# Fitting a minibinder to a CheW-like protein

The surface this binder covers combines short helices with a patch of largely hydrophobic strands, bordered by polar side chains. It belongs to a CheW-like domain-containing protein, and the 92-residue minibinder meets it mainly with its second and fourth helices.

Target: MANDKTLTIPAVDLTQEQIQSLITTSTGFLDVYEIPVHGDVPILIPQNMILSAMNVKGNVAQVEWHDKHLPTYIVHQPELDDVTALVVEGEQESTRFAVLCDNMPNSMRLRISEVVDVEKATPEQTYLYVQVNGIDYQVPNLRAIEQQVFA

Starting binder: NEEYKKIPPEEAKRRFRKLQKAIREFLRKLGEYSYAETVEHLEALIASAEEIRDIFRALGMRFRELVLIVILKSLYKLLKHYRALAAAEAAN

Structure prediction before any mutation:
Amino acid sequence: MANDKTLTIPAVDLTQEQIQSLITTSTGFLDVYEIPVHGDVPILIPQNMILSAMNVKGNVAQVEWHDKHLPTYIVHQPELDDVTALVVEGEQESTRFAVLCDNMPNSMRLRISEVVDVEKATPEQTYLYVQVNGIDYQVPNLRAIEQQVFA
Amino acid sequence: NEEYKKIPPEEAKRRFRKLQKAIREFLRKLGEYSYAETVEHLEALIASAEEIRDIFRALGMRFRELVLIVILKSLYKLLKHYRALAAAEAAN
Repeated sequence: MANDKTLTIPAVDLTQEQIQSLITTSTGFLDVYEIPVHGDVPILIPQNMILSAMNVKGNVAQVEWHDKHLPTYIVHQPELDDVTALVVEGEQESTRFAVLCDNMPNSMRLRISEVVDVEKATPEQTYLYVQVNGIDYQVPNLRAIEQQVFA
Repeated sequence: NEEYKKIPPEEAKRRFRKLQKAIREFLRKLGEYSYAETVEHLEALIASAEEIRDIFRALGMRFRELVLIVILKSLYKLLKHYRALAAAEAAN
């Protein structure tokens, strides 16, 4: 008989099992992208915040995605002609923006128990610094970056 | 000096016990929601996650606070979806 194509419930970004795993903290994993930043430690961003990745010209103020022009936040080396744009989910669909980085970011599965907060002052675009297995990273302040690129 | 503003050890212990209780309660509510996916159960689950987030923030555990922010973002999207479905069903 009829199959399930007519009963559509949008998929949740995170499954129940992923939520349960994350909240217990000692056994949880968070899937992130590692994004190299020119002149700074790499960015870690949860994968469920990234909608798309595409090749674009470097140093552009906007990129086109699904017939929309998104403002850019540039972290790539300034001399690169071709870079990767990562489309970041915004507070709303109208406030999505693109992070321009050197190339396709690395996927990392973070074991929550291995992440150590680093106590140091953060610039406006940085939510916090963390250390994972002796390597420093920054977690971006996505709200502040969104406000910056739409100013 | 920022290190003089650290949480006293006894307050930290109390907050960790509060955290453990909040996590157990959240997991219980997650089970209830998984059994019966109602707006009321989802709202209760979100409130519980918000409590855990606030405890992590109070403990200065900023990465764990971020984890709850990511969880909450997913749950808020789901709540918006279910409210839209409920509104459409009521209009018919």

Every structure and binding effect here comes from prediction, not measurement. Mutations are always in the binder.

## Round 1: E89A

Q: How does E89A affect binding strength?

A: Predicted binding increases. Near the end of helix 4, neither glutamate nor alanine holds a lasting contact. The binder shifts: its R64, V67 and I71 gain contacts with target V115, I112 and T25 respectively, while its F26 and L27 lose some packing. The mutated site's contacts don't explain the gain. E89A is kept.

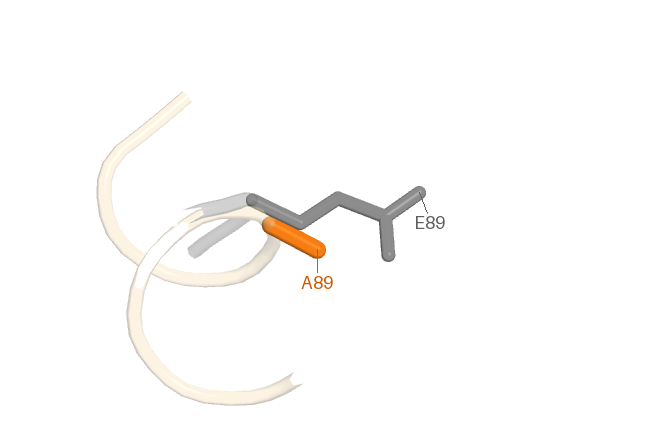
E89A, with the old side chain gray and the new one orange; target residues, blue in close-ups, are too distant to appear. The close-ups each come from a single predicted structure, whose polar contacts are dashed; some don't hold up in repeat predictions, and the text doesn't count them.

## Round 2: R62K and R64L

Q: Are R62K and R64L likely to harm binding?

A: No, the predicted benefit is large. On helix 4, lysine keeps arginine's backbone hydrogen bond to target D117 and its packing against target Y127 and L128, but drops a bond to Y127's backbone. L64 gives up bonds to the backbone of target I112 and V115, and only grazes I112. Helix 2 gains contacts with target L22, T25 and S26, which may explain the benefit. Neither mutation can be credited alone, and both are kept.

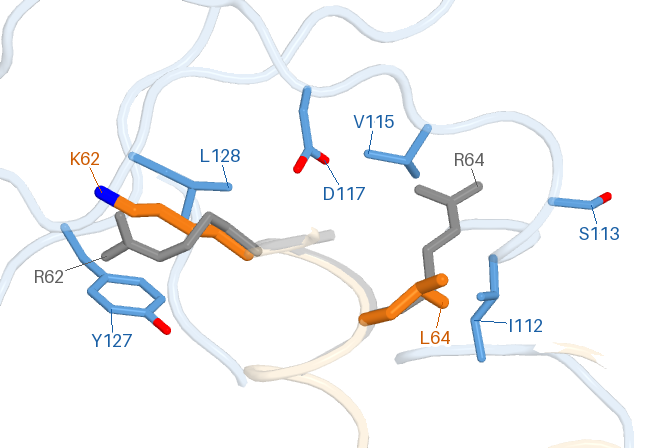
R62K and R64L beside target I112, V115, D117, Y127 and L128.

## Round 3: K62S

Q: Does K62S raise binding?

A: It doesn't; predicted binding falls far below that of the best design so far. No reliable pose emerges. Serine may be too short to lie against target Y127 and L128 as lysine and arginine do. K62 stays.

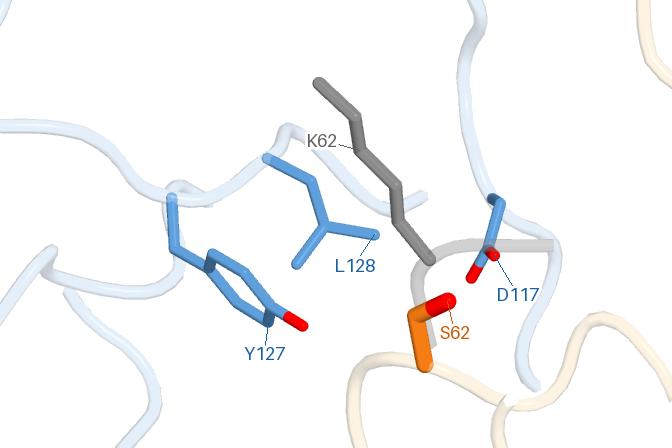
K62S with target D117, Y127 and L128.

## Round 4: Q20S and Y82Q

Q: What do Q20S and Y82Q do to binding strength?

A: Predicted binding decreases sharply. Binder Q20, on helix 2, hydrogen-bonds to target T25's backbone and rests against target S26, while Y82, on helix 4, just brushes target T15. The binder shifts, and neither replacement holds a contact. Losing Q20 plausibly matters more, but it isn't tested alone. Both mutations are dropped.

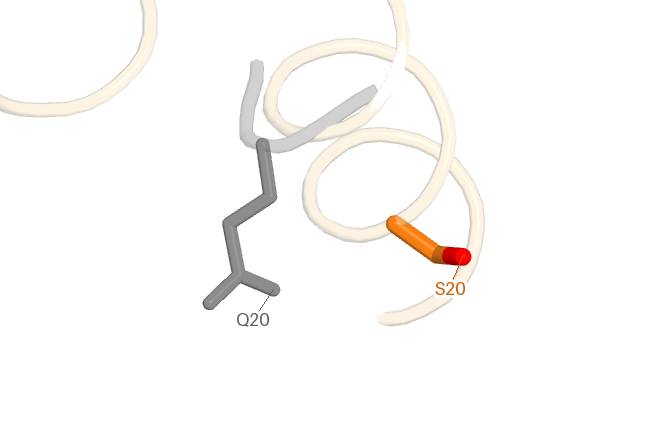
Q20S, with no target residue near enough to show.

## Round 5: F63Y

Q: Is F63Y likely to harm binding?

A: Yes, the predicted harm is severe. F63, on helix 4, nestles among target L30, L110, I112, V115 and V130. Tyrosine's hydroxyl is probably costly to bury in such a greasy pocket, although the variant cannot be placed with confidence. F63 stays.

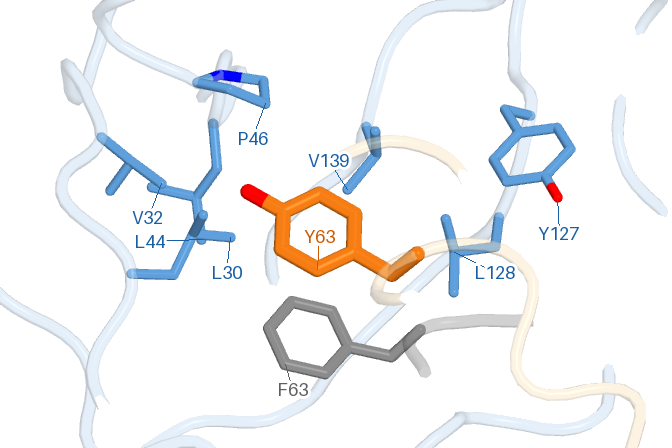
F63Y overlaid on the earlier pose, near target L30, V32, P46 and Y127.

## Round 6: S74D

Q: Does S74D strengthen binding?

A: It doesn't; modelled binding is much weaker. S74, midway along helix 4, hydrogen-bonds to target Q18 and S21 and touches target L22. Aspartate bonds to target N48 instead, and helix 2 loses contacts as the binder moves. A larger, charged group may not fit serine's niche. S74D is discarded.

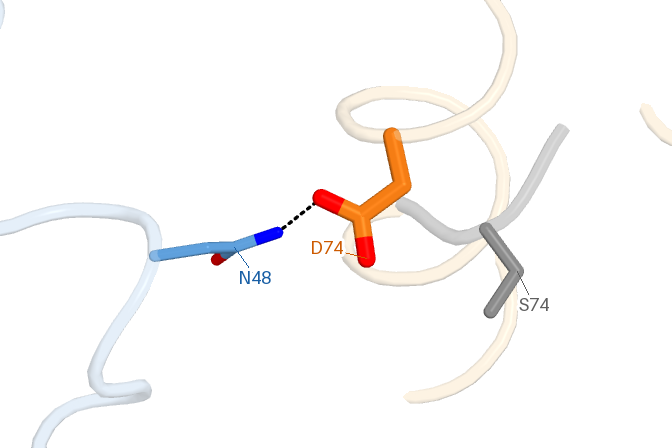
S74D beside target N48.

## Round 7: L27Q and L78Q

Q: What is the impact of L27Q and L78Q?

A: Computed binding strength drops steeply. L27, on helix 2, lies against target I19, L22 and I23, and L78, on helix 4, against target T15, Q18 and I19. Neither glutamine maintains contact in the shifted pose, suggesting that this helical face prefers nonpolar partners. Both leucines stay.

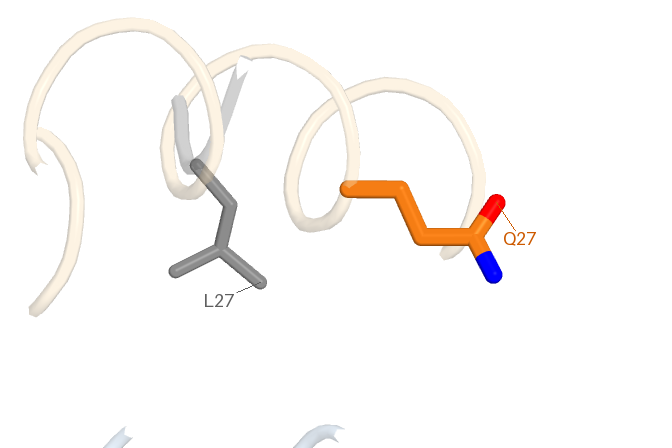
L27Q, with no target residue in drawing range.

## Round 8: I23W

Q: Is I23W likely to hurt binding?

A: Yes, binding is predicted to weaken. The isoleucine, on helix 2, sits against target L22 and S26. Tryptophan meets target T25 and S26 and hydrogen-bonds to target L22's backbone. That bond apparently doesn't repay the lost hydrophobic packing. Binder I23 stays.

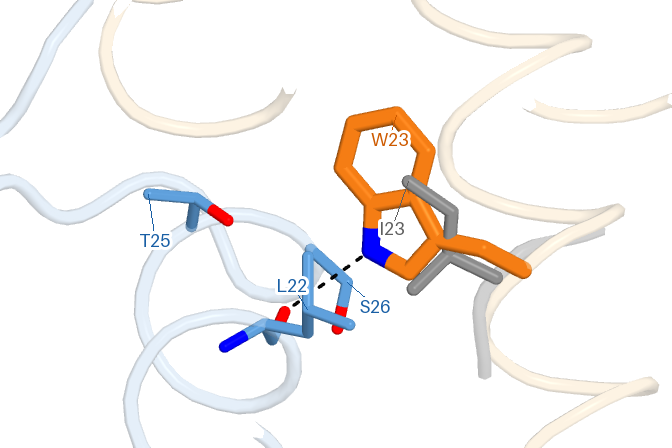
I23W with target L22, T25 and S26.

## Round 9: S74Y

Q: Does S74Y raise binding?

A: It doesn't; it greatly lowers predicted binding. Serine's hydrogen bonds to target Q18 and S21 give way to a glancing contact with target N48. The binder shifts, breaking the salt bridge between its K77 and target E89. Tyrosine has a hydroxyl too, but probably holds it too far out. S74 stays.

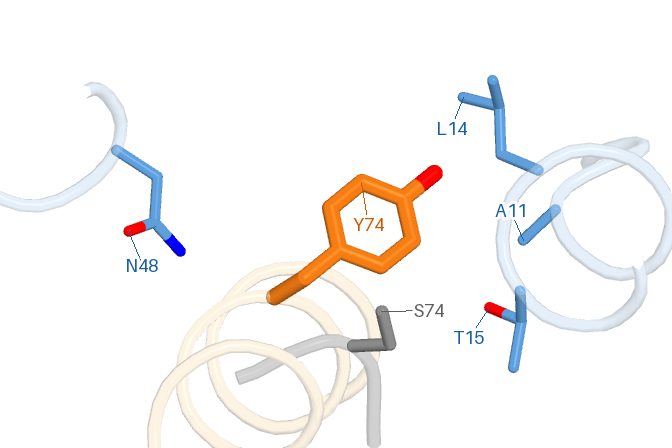
S74Y near target A11, L14, T15 and N48.

## Round 10: S74G and L75E

Q: How do S74G and L75E change binding strength?

A: A large decrease is predicted. Glycine has no side chain to bond with target Q18 and S21. Next door, L75's packing against target L22 gives way to glutamate skimming target T24. The binder moves, and either loss could be responsible. Neither mutation is kept.

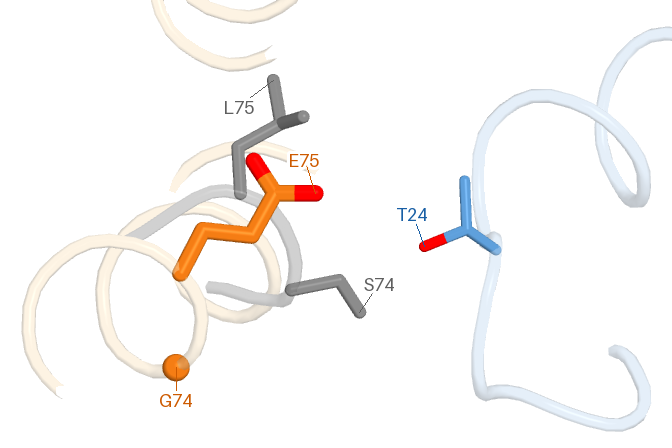
S74G and L75E with target T24.

## Round 11: E65L

Q: Is E65L likely to be harmful?

A: Yes, modelled binding is far weaker. E65, on helix 4, hydrogen-bonds to target Y127. Leucine's side chain cannot do this and hardly reaches the tyrosine, and the binder adopts a different pose. The bond may help set its orientation. E65 stays.

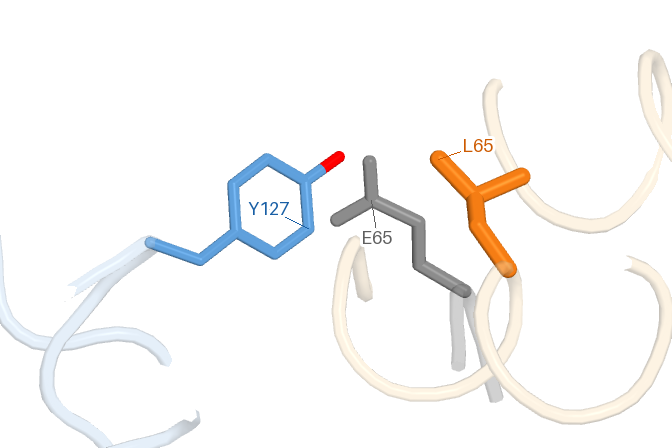
E65L beside target Y127.

## Round 12: L66E

Q: Does L66E improve binding?

A: It doesn't; predicted binding falls sharply. L66, on helix 4, presses against target P46 and V139, nonpolar neighbours that would probably accommodate a charge poorly. The variant's pose is too uncertain to interpret. L66 stays.

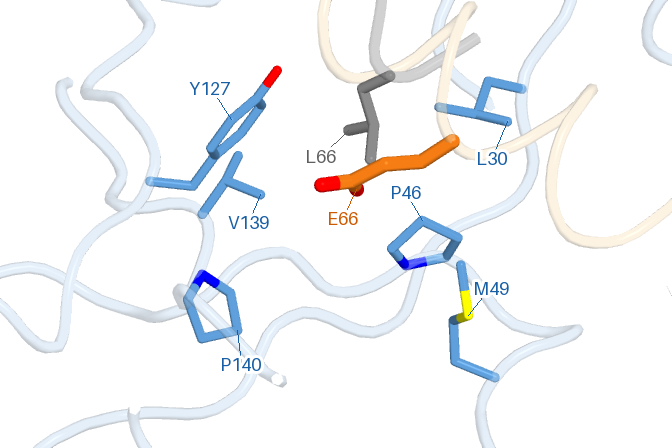
L66E overlaid on the earlier pose, near target P46, M49, Y127 and V139.

## Round 13: L75F and A87E

Q: What effect do L75F and A87E have?

A: Computed binding decreases greatly. Phenylalanine loses leucine's contact with target L22, while position 87, further along helix 4, has no stable contact before or after. The binder shifts and its Q20 disengages. The ring may fit poorly, though A87E could contribute. Both are dropped.

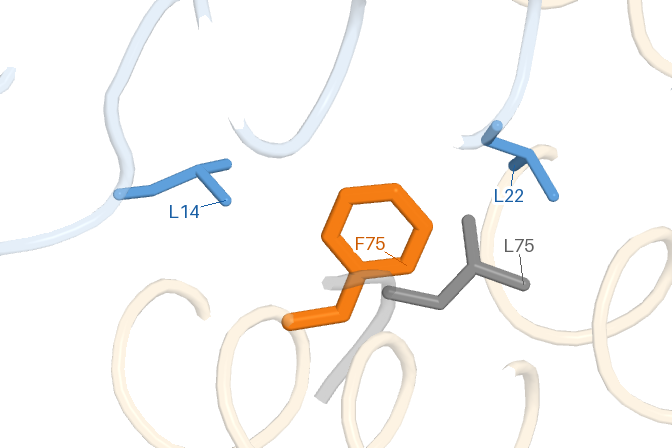
L75F near target L14 and L22.

## Round 14: V70A and I71A

Q: Are V70A and I71A likely to harm binding?

A: Yes, a heavy loss is predicted. On helix 4, V70 covers target L30 and P46, and I71 meets target T25. After a shift, A70 touches target N48 and M49, and A71 target L22. The larger side chains may hold the helix in register, and both stay.

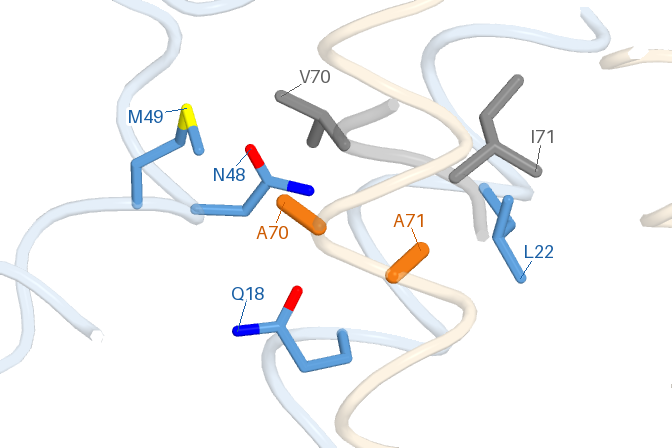
V70A and I71A with target Q18, L22, N48 and M49.

## Round 15: V67I and K77A

Q: Do V67I and K77A raise binding?

A: They don't; expected binding is much lower. The binder docks differently, with helix 4's position 67 moving from target I112 to target L30, P46 and N48. Alanine loses K77's salt bridge to target E89 and its packing against target Q18. Added bulk and lost charge can't be separated here. Neither mutation is kept.

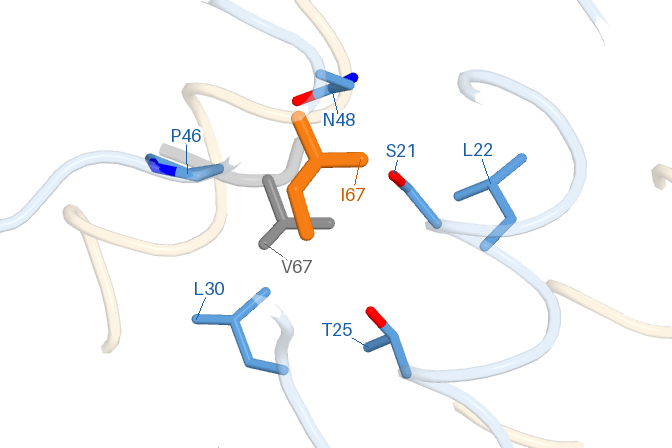
V67I near target L22, T25, L30, P46 and N48.

## Round 16: F63D and L66W

Q: How do F63D and L66W affect binding?

A: Predicted binding drops steeply, with no dependable pose. Aspartate offers a charge to the hydrophobic pocket that F63 fills, and tryptophan may crowd L66's place against target P46 and V139. Both are discarded.

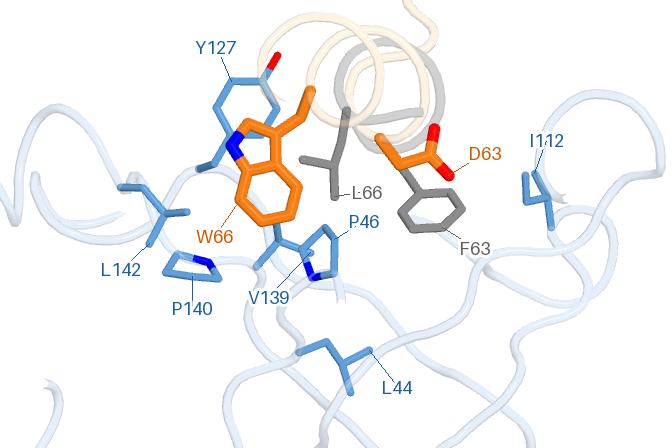
F63D and L66W with target P46, I112, Y127 and V139.

## Round 17: L78K

Q: Is L78K likely to hurt binding?

A: Yes, the predicted loss is large. Leucine's packing against target T15, Q18 and I19 becomes a faint touch on target L14, and binder Q20 and R24 lose hydrogen bonds as the pose shifts. As round 7 also suggests, this site seems to prefer a nonpolar side chain. L78 stays.

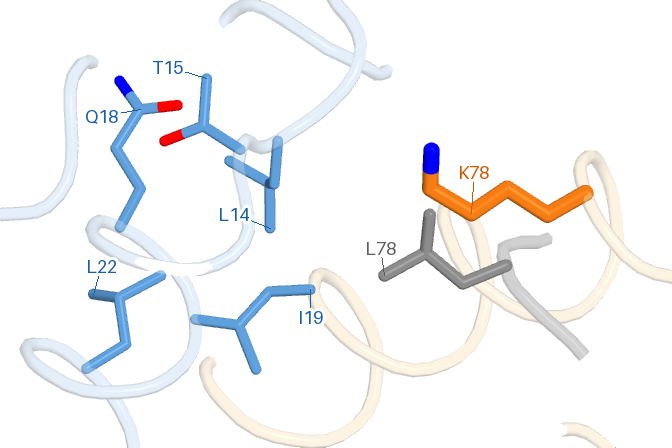
L78K near target L14, T15, Q18, I19 and L22.

## What this target wants

The best design overall carries R62K, R64L and E89A. It is predicted to bind far better than the starting design, with a confidently modelled interface.

Final binder: NEEYKKIPPEEAKRRFRKLQKAIREFLRKLGEYSYAETVEHLEALIASAEEIRDIFRALGMKFLELVLIVILKSLYKLLKHYRALAAAAAAN

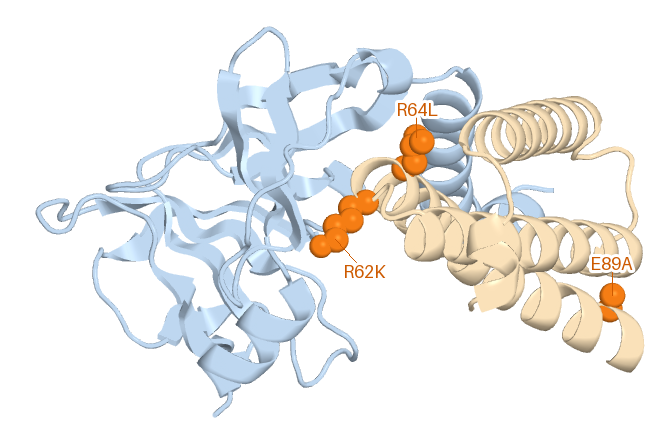
The final complex, with the target pale blue, the binder pale orange and the R62K, R64L and E89A side chains as orange spheres.

The predictions favor a hydrophobic face on the binder's helix 4, with F63 in the target's pocket and L66, V67 and V70 alongside. Binder I23, L27, I71, L75 and L78 cover the target's helical stretch with aliphatic side chains, though several are tested only in pairs.

They also favor well-placed polar residues on the binder: a long side chain such as lysine at 62, glutamate at 65 for target Y127, and a small serine at 74 for target Q18 and S21. Binder Q20 and K77 appear to secure the edges, again on paired evidence.

The changes to avoid, by these predictions, are putting polar or charged groups into the hydrophobic contacts, replacing aliphatic side chains or S74 with bulky rings, and trimming side chains that already reach the target.